# Tuning a minibinder against Bradyrhizobium TraD

An arginine stood out at this site, at the end of a strongly basic stretch of helix and just ahead of a surface of glycines and aliphatic side chains. It belonged to the conjugal transfer protein TraD from Bradyrhizobium, whose sequence here may cover only one domain.

Target: MRNWQVERRKRTRHLIELGGLVVKAGLVSLTGDRATIFGALLWVAEKLQSDQSERARALWAAKGKYALEND

Starting 93-residue minibinder: SEEEEEELKEALPALKDLFSTLLSELKKQEKKYPKHKKSIKKFIKKLFKWFKKTKKIYKSKKYSIDDKIDILEKKGFSFLSKFNEFILKIKSS

A model of the two together, with the target as the first chain:
Amino acid sequence: MRNWQVERRKRTRHLIELGGLVVKAGLVSLTGDRATIFGALLWVAEKLQSDQSERARALWAAKGKYALEND
Amino acid sequence: SEEEEEELKEALPALKDLFSTLLSELKKQEKKYPKHKKSIKKFIKKLFKWFKKTKKIYKSKKYSIDDKIDILEKKGFSFLSKFNEFILKIKSS
Repeated sequence: MRNWQVERRKRTRHLIELGGLVVKAGLVSLTGDRATIFGALLWVAEKLQSDQSERARALWAAKGKYALEND
Repeated sequence: SEEEEEELKEALPALKDLFSTLLSELKKQEKKYPKHKKSIKKFIKKLFKWFKKTKKIYKSKKYSIDDKIDILEKKGFSFLSKFNEFILKIKSS
């Protein structure tokens, strides 16, 4: 079914974009290994599950927006 | 269809963003690791070859829209994987 293919393709493009952001943020070159990259992402997820979630989201969004605009 | 054409139009900007991101990162690595300069310049050539092929497939009259999208996403994902392996290898050597 074409809708099933469209949804798979949208997911693939999102994964490519996310991988590009990980590279752009320096996580591949600064860490040097996959486990360390995953650990860093787990810490982000823990912060988003904490009572500081709203503050963290706001600060990260501003930082990311600034970085993307000056890319 | 119109939805397929729109989906295809969205694919190229995503791949252009990937190209720009990987090129920028490779140039940073070239400055950081002078002993790997030859290897990095070689990979930059592969990046340009990949992107040239990507644009050629996007513009081709020989593929259906569905086939174009499938080929472009597979090639994009595959190249990103090759890039990551390359950077991790430089970091470890």

That arginine was the target's Arg13. All structures and binding outcomes here were predictions, with no experiments behind them. Each round mutated the binder's current lead, beginning with a design that had no reliable docked position.

## Round 1: Ala14Leu/Thr21Ile/Phe83Tyr

The binder was changed by these mutations, and predicted binding improved. A defined interface appeared. On helix 1, Leu14 lay against the target's Arg13, Ile16 and Glu17, and Ile21 against its Gly20, Val23 and Lys24. On helix 3, Tyr83 met target Val23. Added nonpolar bulk plausibly suited this surface, though no mutation was tested alone. This became the current lead.

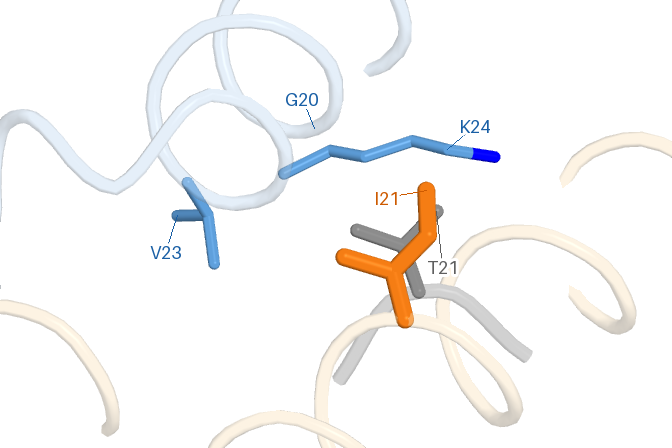
Thr21Ile near Gly20, Val23 and Lys24, with the old side chain gray, the new one orange and target residues blue. Each close-up shows one of several predicted models, with close polar atoms joined by dashes; the text follows the consensus of the predictions, so the two can differ.

## Round 2: Glu10Leu/Leu80Ile/Leu88Lys

I'd call this set neutral for predicted binding, and the lead stayed. Leu10 gave up a salt bridge to target Arg13, position 80 shifted from target Gly19 to Ile16, and Lys88 only grazed the Gly32–Arg34 segment that leucine had covered. New packing of Tyr83 on target Val28 and Lys91 on target Thr31 may have compensated.

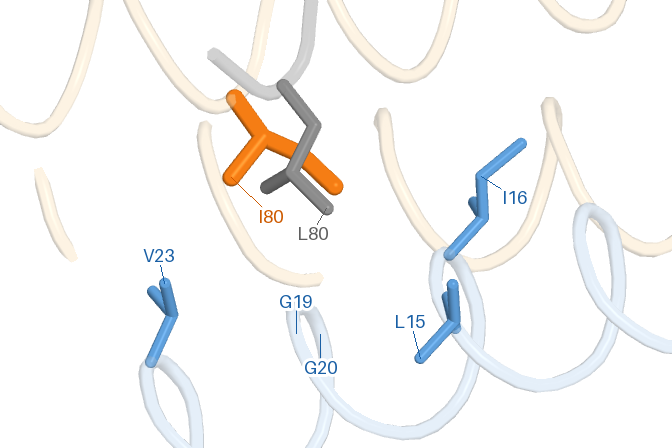
Leu80Ile near target Ile16, Gly19 and Gly20.

## Round 3: Glu4Arg/Glu7Ser/Leu80Ala

With these mutations, the modelled complex was far less stable and had no dependable pose. Glu4 had made no lasting contact, but Glu7 had paired with the target's Arg9 and Arg13, and Leu80 had covered its Gly19. Removing acids near arginines and bulk over a glycine could both have hurt.

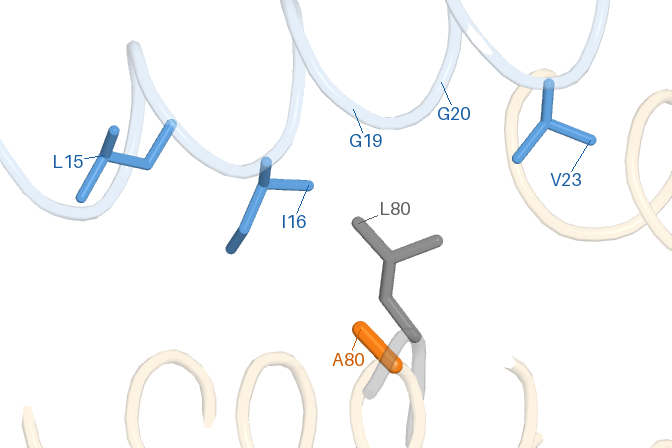
Leu80Ala, overlaid on the earlier design's pose, near target Ile16, Gly19 and Val23.

## Round 4: Glu7Arg/Phe77Ala/Leu88Val

These changes impaired predicted binding and left the docking uncertain. Arg7 put a positive charge where glutamate had paired with target Arg9 and Arg13, making repulsion a reasonable suspect. The other mutations shortened side chains that had touched the target: Phe77 at Leu15 and Ile16, and Leu88 at Gly32, Asp33 and Arg34.

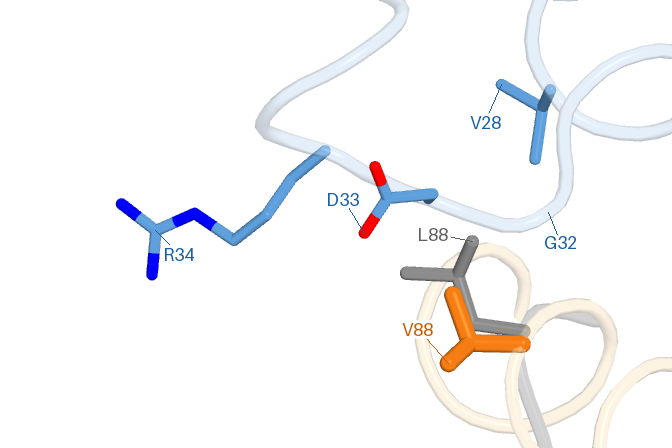
Leu88Val near target Gly32, Asp33 and Arg34.

## Round 5: Leu22Phe/Phe77Ala

I'd call this pair a loser for predicted binding. No convincing pose remained. Leu22 had rested on target Val23, where a rigid ring might have fitted poorly, while Ala77 removed the ring lying on target Leu15 and Ile16. The pair could not show which mattered.

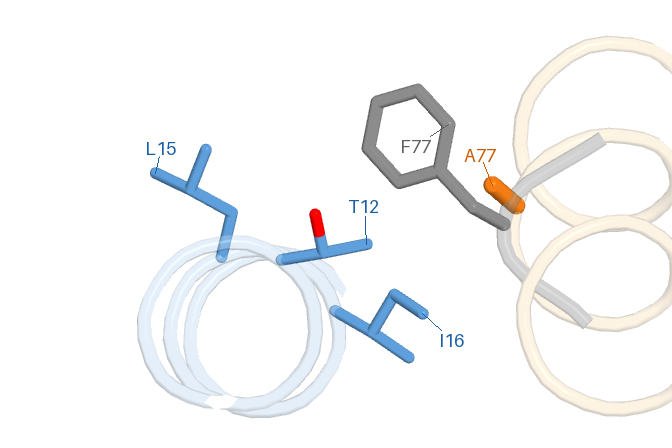
Phe77Ala near target Thr12, Leu15 and Ile16.

## Round 6: Tyr83Leu/Lys91Tyr

Once the binder acquired these, the complex was predicted to be much less stable, with no settled orientation. Tyr83 had packed on target Val23, while Lys91 had hydrogen-bonded to the backbone of target Ser29 and leaned on Gly32. Leucine may have been a poor substitute for the ring, but both sites changed together.

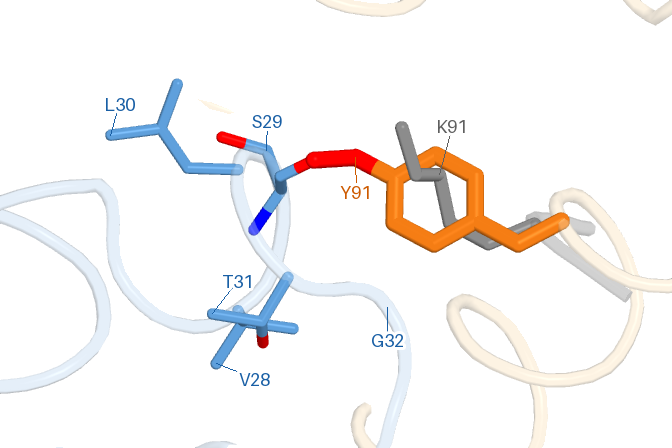
Lys91Tyr near target Ser29, Leu30 and Gly32.

## Round 7: Gln29Phe/Glu73Leu

This pair enhanced predicted binding and became the current lead. Phe29 traded a hydrogen bond to target Ser29 for packing against it. Leu73 gave up a salt bridge to target Arg13 and lay along Arg9, and binder Glu10 also lost its Arg13 bridge. Arginine has a greasy stem beneath its charged tip, and covering such surfaces may have outweighed the lost polar contacts.

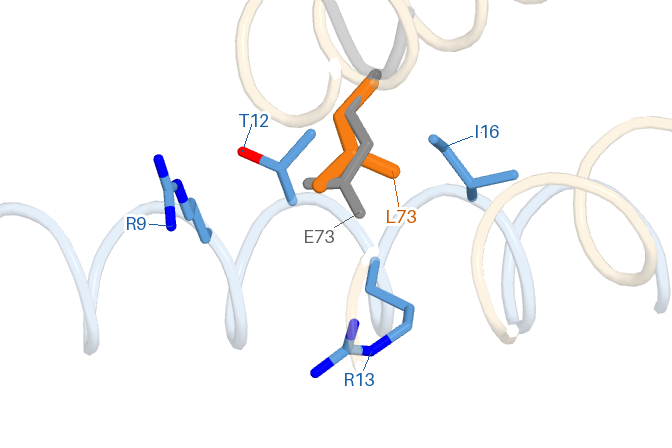
Glu73Leu near target Arg9, Thr12 and Arg13.

## Round 8: Leu14Ala/Glu25Ala/Ile69Val

I'd call these a draw in the prediction, so they were not kept. Ala14 held on to target Arg13 but lost Ile16 and Glu17, Ala25 hardly reached target Val23, and Val69 still met target Arg9. Other binder residues may have made up the difference: Glu10 regained its Arg13 salt bridge and Leu18 packed on target Ile16.

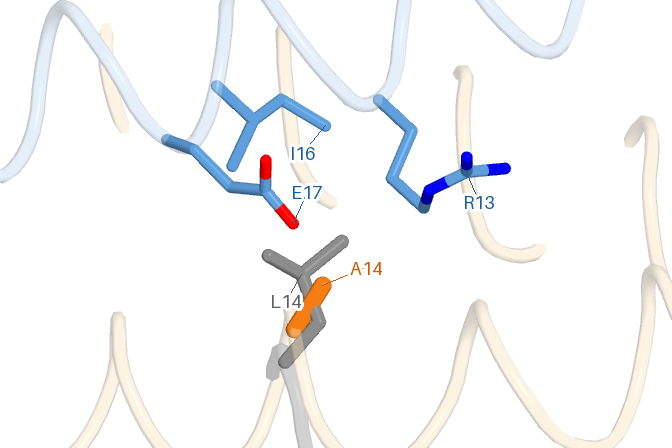
Leu14Ala near target Arg13, Ile16 and Glu17.

## Round 9: Ile69Asp/Leu80Asn/Lys91Ser

With this trio, the computed complex was far less stable and could not be placed reliably. Polar groups replaced hydrocarbon that had covered target Arg9 (Ile69) and Gly19 (Leu80), probably making those spots costlier to bury. Ser91 may also have been too short for lysine's bond to the target Ser29 backbone.

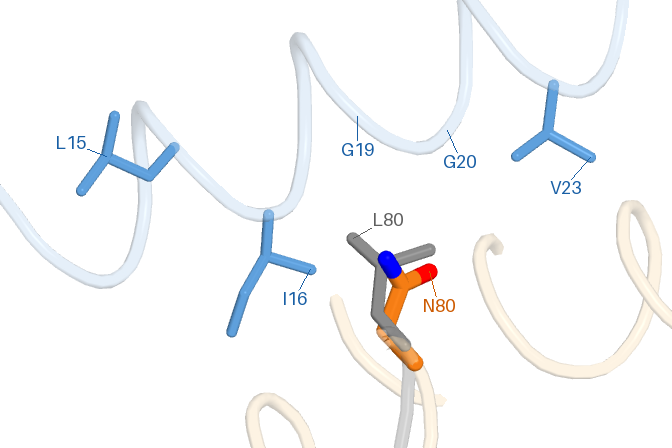
Leu80Asn near target Ile16, Gly19 and Gly20.

## Round 10: Leu14Tyr/Phe29Leu/Lys32Phe

Predicted binding fell sharply after these changes, and the pose became unclear. Tyrosine may have crowded Leu14's place among target Arg13, Ile16 and Glu17. Leu29 also removed the ring resting on target Ser29, and Phe32 added one where lysine had only brushed target Leu30.

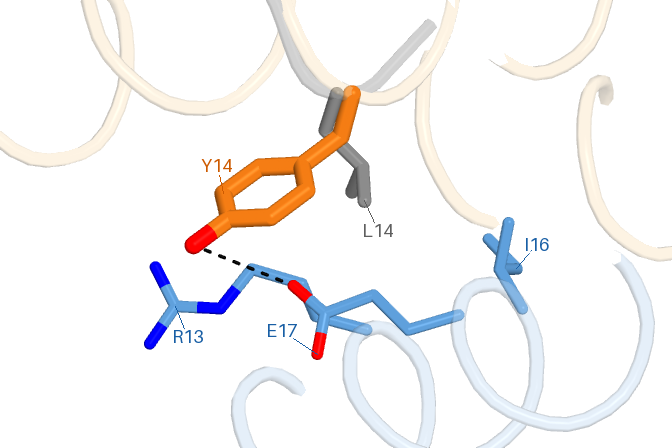
Leu14Tyr near target Arg13, Ile16 and Glu17.

## Round 11: Ala11Asp/Glu25Gln/Ile87Val

I'd call this set a predicted winner, and it became the current lead. Asp11 formed a salt bridge with target Arg13, where alanine had made no lasting contact. Gln25 kept its packing on target Val23 and added hydrogen bonds to Ser29 and the Lys24 backbone; an amide can donate such bonds, unlike a carboxylate.

Val87 preserved packing on target Val28 and Ser29. Elsewhere, Leu73 reached target Arg13, Tyr83 reached Val28, and Lys91 moved its backbone bond from Ser29 to Leu30.

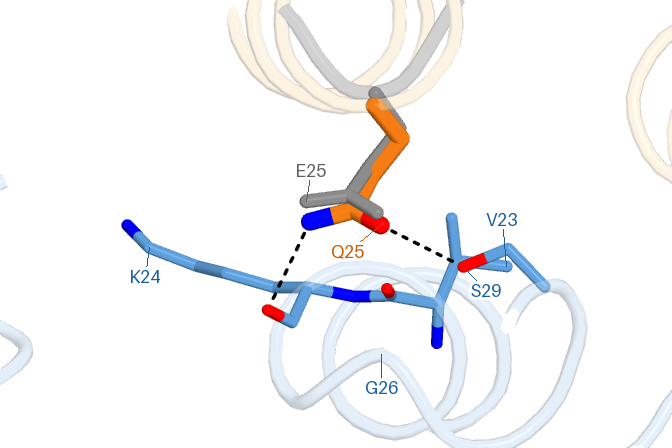
Glu25Gln near target Val23, Lys24 and Ser29.

## Round 12: Asp11Lys/Asp70Glu/Leu88Asn

Given these mutations, the modelled complex was much less stable, with no trustworthy pose. Lys11 reversed the charge facing target Arg13, a likely penalty. Glu70 lengthened the acid that had paired with target Arg8 and Arg9, and Asn88 replaced leucine's nonpolar contact with target Gly32 and Asp33.

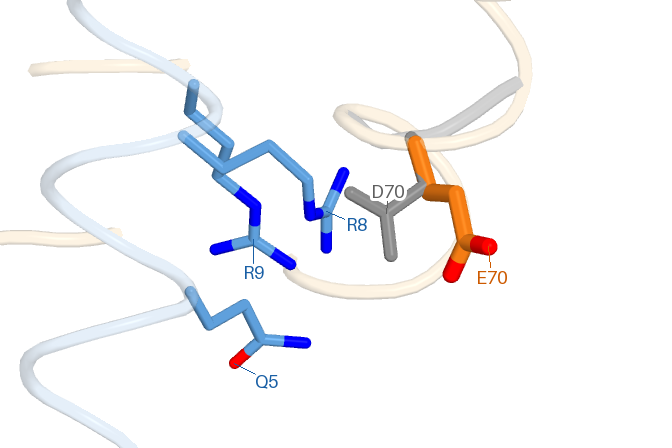
Asp70Glu, overlaid on the earlier design's pose, near target Gln5, Arg8 and Arg9.

## Round 13: Gln25Asn/Ile69Val/Leu73Glu

These mutations greatly impaired predicted binding and left no clear pose. Asn25 may have fallen short of glutamine's target partners, Lys24 and Ser29, while Glu73 replaced the leucine covering target Arg9 and Arg13. Val69, beside target Arg9, had been tolerated in round 8, making it the weaker suspect.

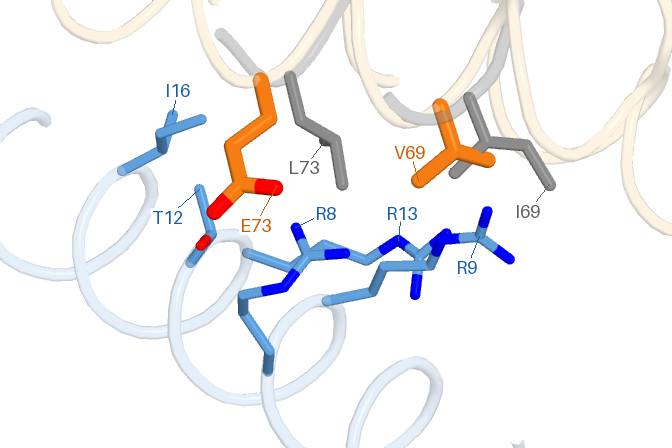
Leu73Glu/Ile69Val, overlaid on the earlier design's pose, near target Arg9, Thr12 and Arg13.

## Round 14: Gln25Leu/Lys32Arg

I'd call this pair a loss for predicted binding. Leu25 still packed on target Val23 but could not make glutamine's hydrogen bonds, and Arg32 found no steady partner. Ile21 slipped off target Gly20 and Val23, and Tyr83 off Val28. New contacts from Glu7 to target Arg13 and Lys91 to the Ser29 backbone apparently did not compensate.

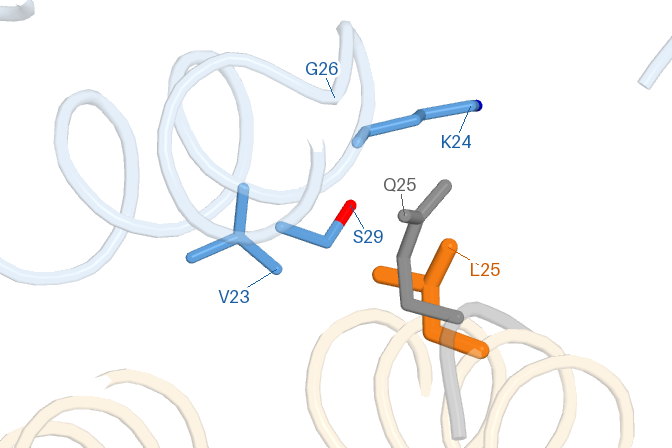
Gln25Leu near target Val23, Lys24 and Ser29.

## Round 15: Leu18Trp/Leu73Asp

With this pair, the complex was expected to be far less stable, and its docking was unresolved. Tryptophan may have been too large where Leu18 had skimmed target Ile16 and Gly20. Asp73 complemented target Arg9 and Arg13 in charge, but offered little hydrocarbon to replace leucine's packing.

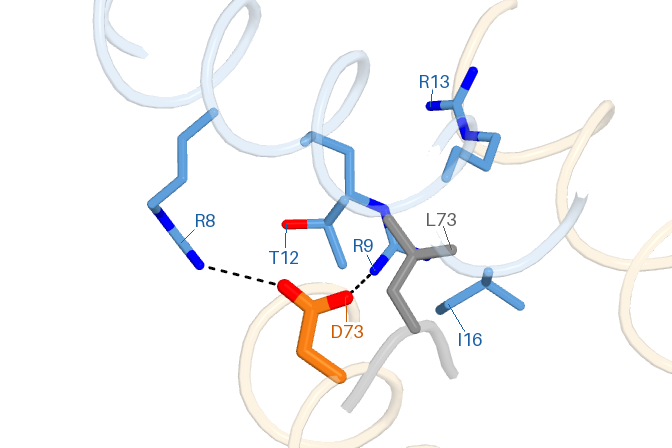
Leu73Asp near target Arg8, Arg9 and Arg13.

## Round 16: Asp11Leu/Gln25Asp/Lys91Glu

Predicted binding dropped steeply with these changes, although a pose survived. Leu11 lost the salt bridge to target Arg13. Asp25 kept target Val23 and Ser29 but lost the Lys24 backbone bond, and Glu91 kept target Gly32 but lost the Leu30 backbone bond. Carboxylates cannot donate to backbone carbonyls, which could explain both. Binder Lys32 gained a bond to the target Ser29 backbone, evidently too little.

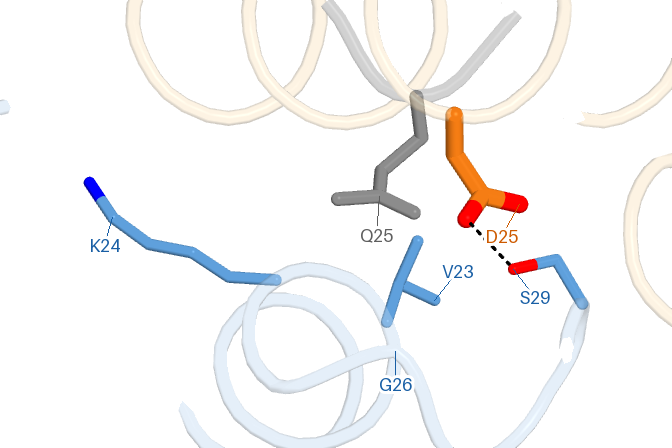
Gln25Asp near target Val23, Lys24 and Ser29.

## Round 17: Leu14Val/Leu73Arg/Asn84Phe

I'd call this trio a heavy predicted loser, with no credible pose. Arg73 brought positive charge up to target Arg9 and Arg13. Val14 shortened a side chain on target Arg13 and Ile16, and Phe84 added bulk where asparagine had grazed target Val23 and Val28. Repulsion seemed plausible but was not isolated.

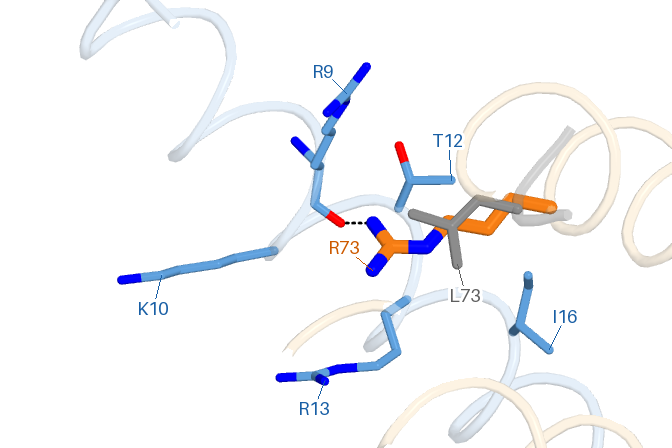
Leu73Arg near target Arg9, Lys10 and Arg13.

## Round 18: Phe77Ala/Lys91Tyr

With these two, the modelled complex was more stable, giving a new current lead. Tyr91 hydrogen-bonded to the backbones of target Ser29 and Leu30 and packed on Ser29, Thr31 and Gly32, extending lysine's reach with a ring and hydroxyl. Ala77 lost target Leu15 but kept Ile16. Both mutations had appeared in losing sets, so their companions or the intervening changes probably mattered.

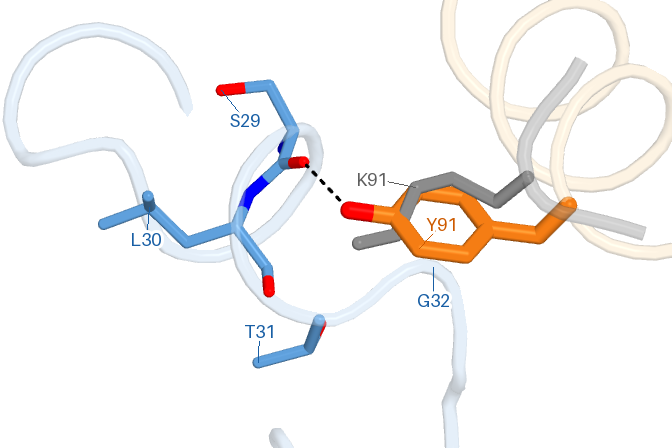
Lys91Tyr near target Ser29, Leu30, Thr31 and Gly32.

## Round 19: Ser60Asn/Lys75Met

This pair had no net effect on predicted binding, and the lead stayed. Neither loop position 60 nor helix 3 position 75 made lasting target contact before or after, consistent with the unchanged outcome.

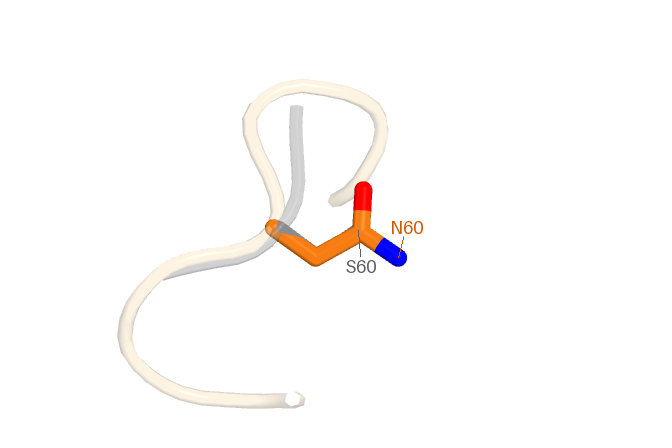
Ser60Asn, with no target residue close enough to draw.

## What the predictions favored

The best design came from round 18 and carried the mutations of rounds 1, 7, 11 and 18. Its predicted binding was far better than the start's, with a confidently modelled interface.

Final design: SEEEEEELKEDLPLLKDLFSILLSQLKKFEKKYPKHKKSIKKFIKKLFKWFKKTKKIYKSKKYSIDDKIDILLKKGASFLSKYNEFVLKIYSS

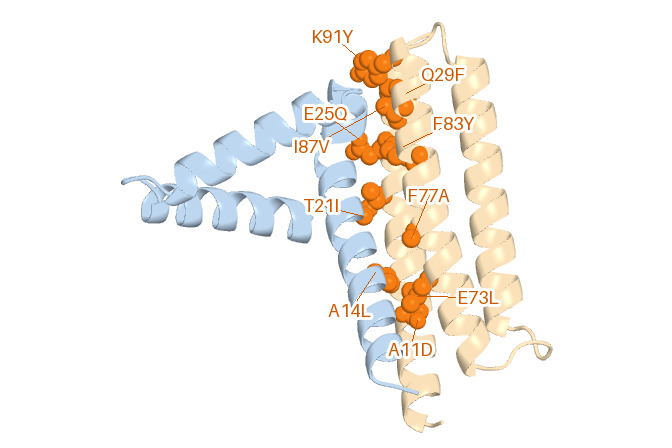
The whole final complex, with the target pale blue, the binder pale orange and side chains differing from the start as orange spheres.

At the target's Arg8, Arg9 and Arg13, the predictions favored acids at binder positions 7, 11, 66 and 70, with Leu14, Ile69 and Leu73 against the arginine stems. Over target Ile16, Gly19, Gly20, Val23 and Val28, they favored nonpolar cover from Ile21, Leu80, Tyr83 and Val87, with alanine sufficient at 77. From target Lys24 to Arg34, they favored side chains able to donate hydrogen bonds, Gln25 and Tyr91, flanked by packing from Phe29 and Leu88.

The changes to avoid were positive charge at binder positions 7, 11 or 73, an acid replacing Leu73, small or polar residues at 80, and shortening Gln25 or making it nonpolar once its bonds had formed. Every mutation came in a group, so these remained inferences about predicted binding.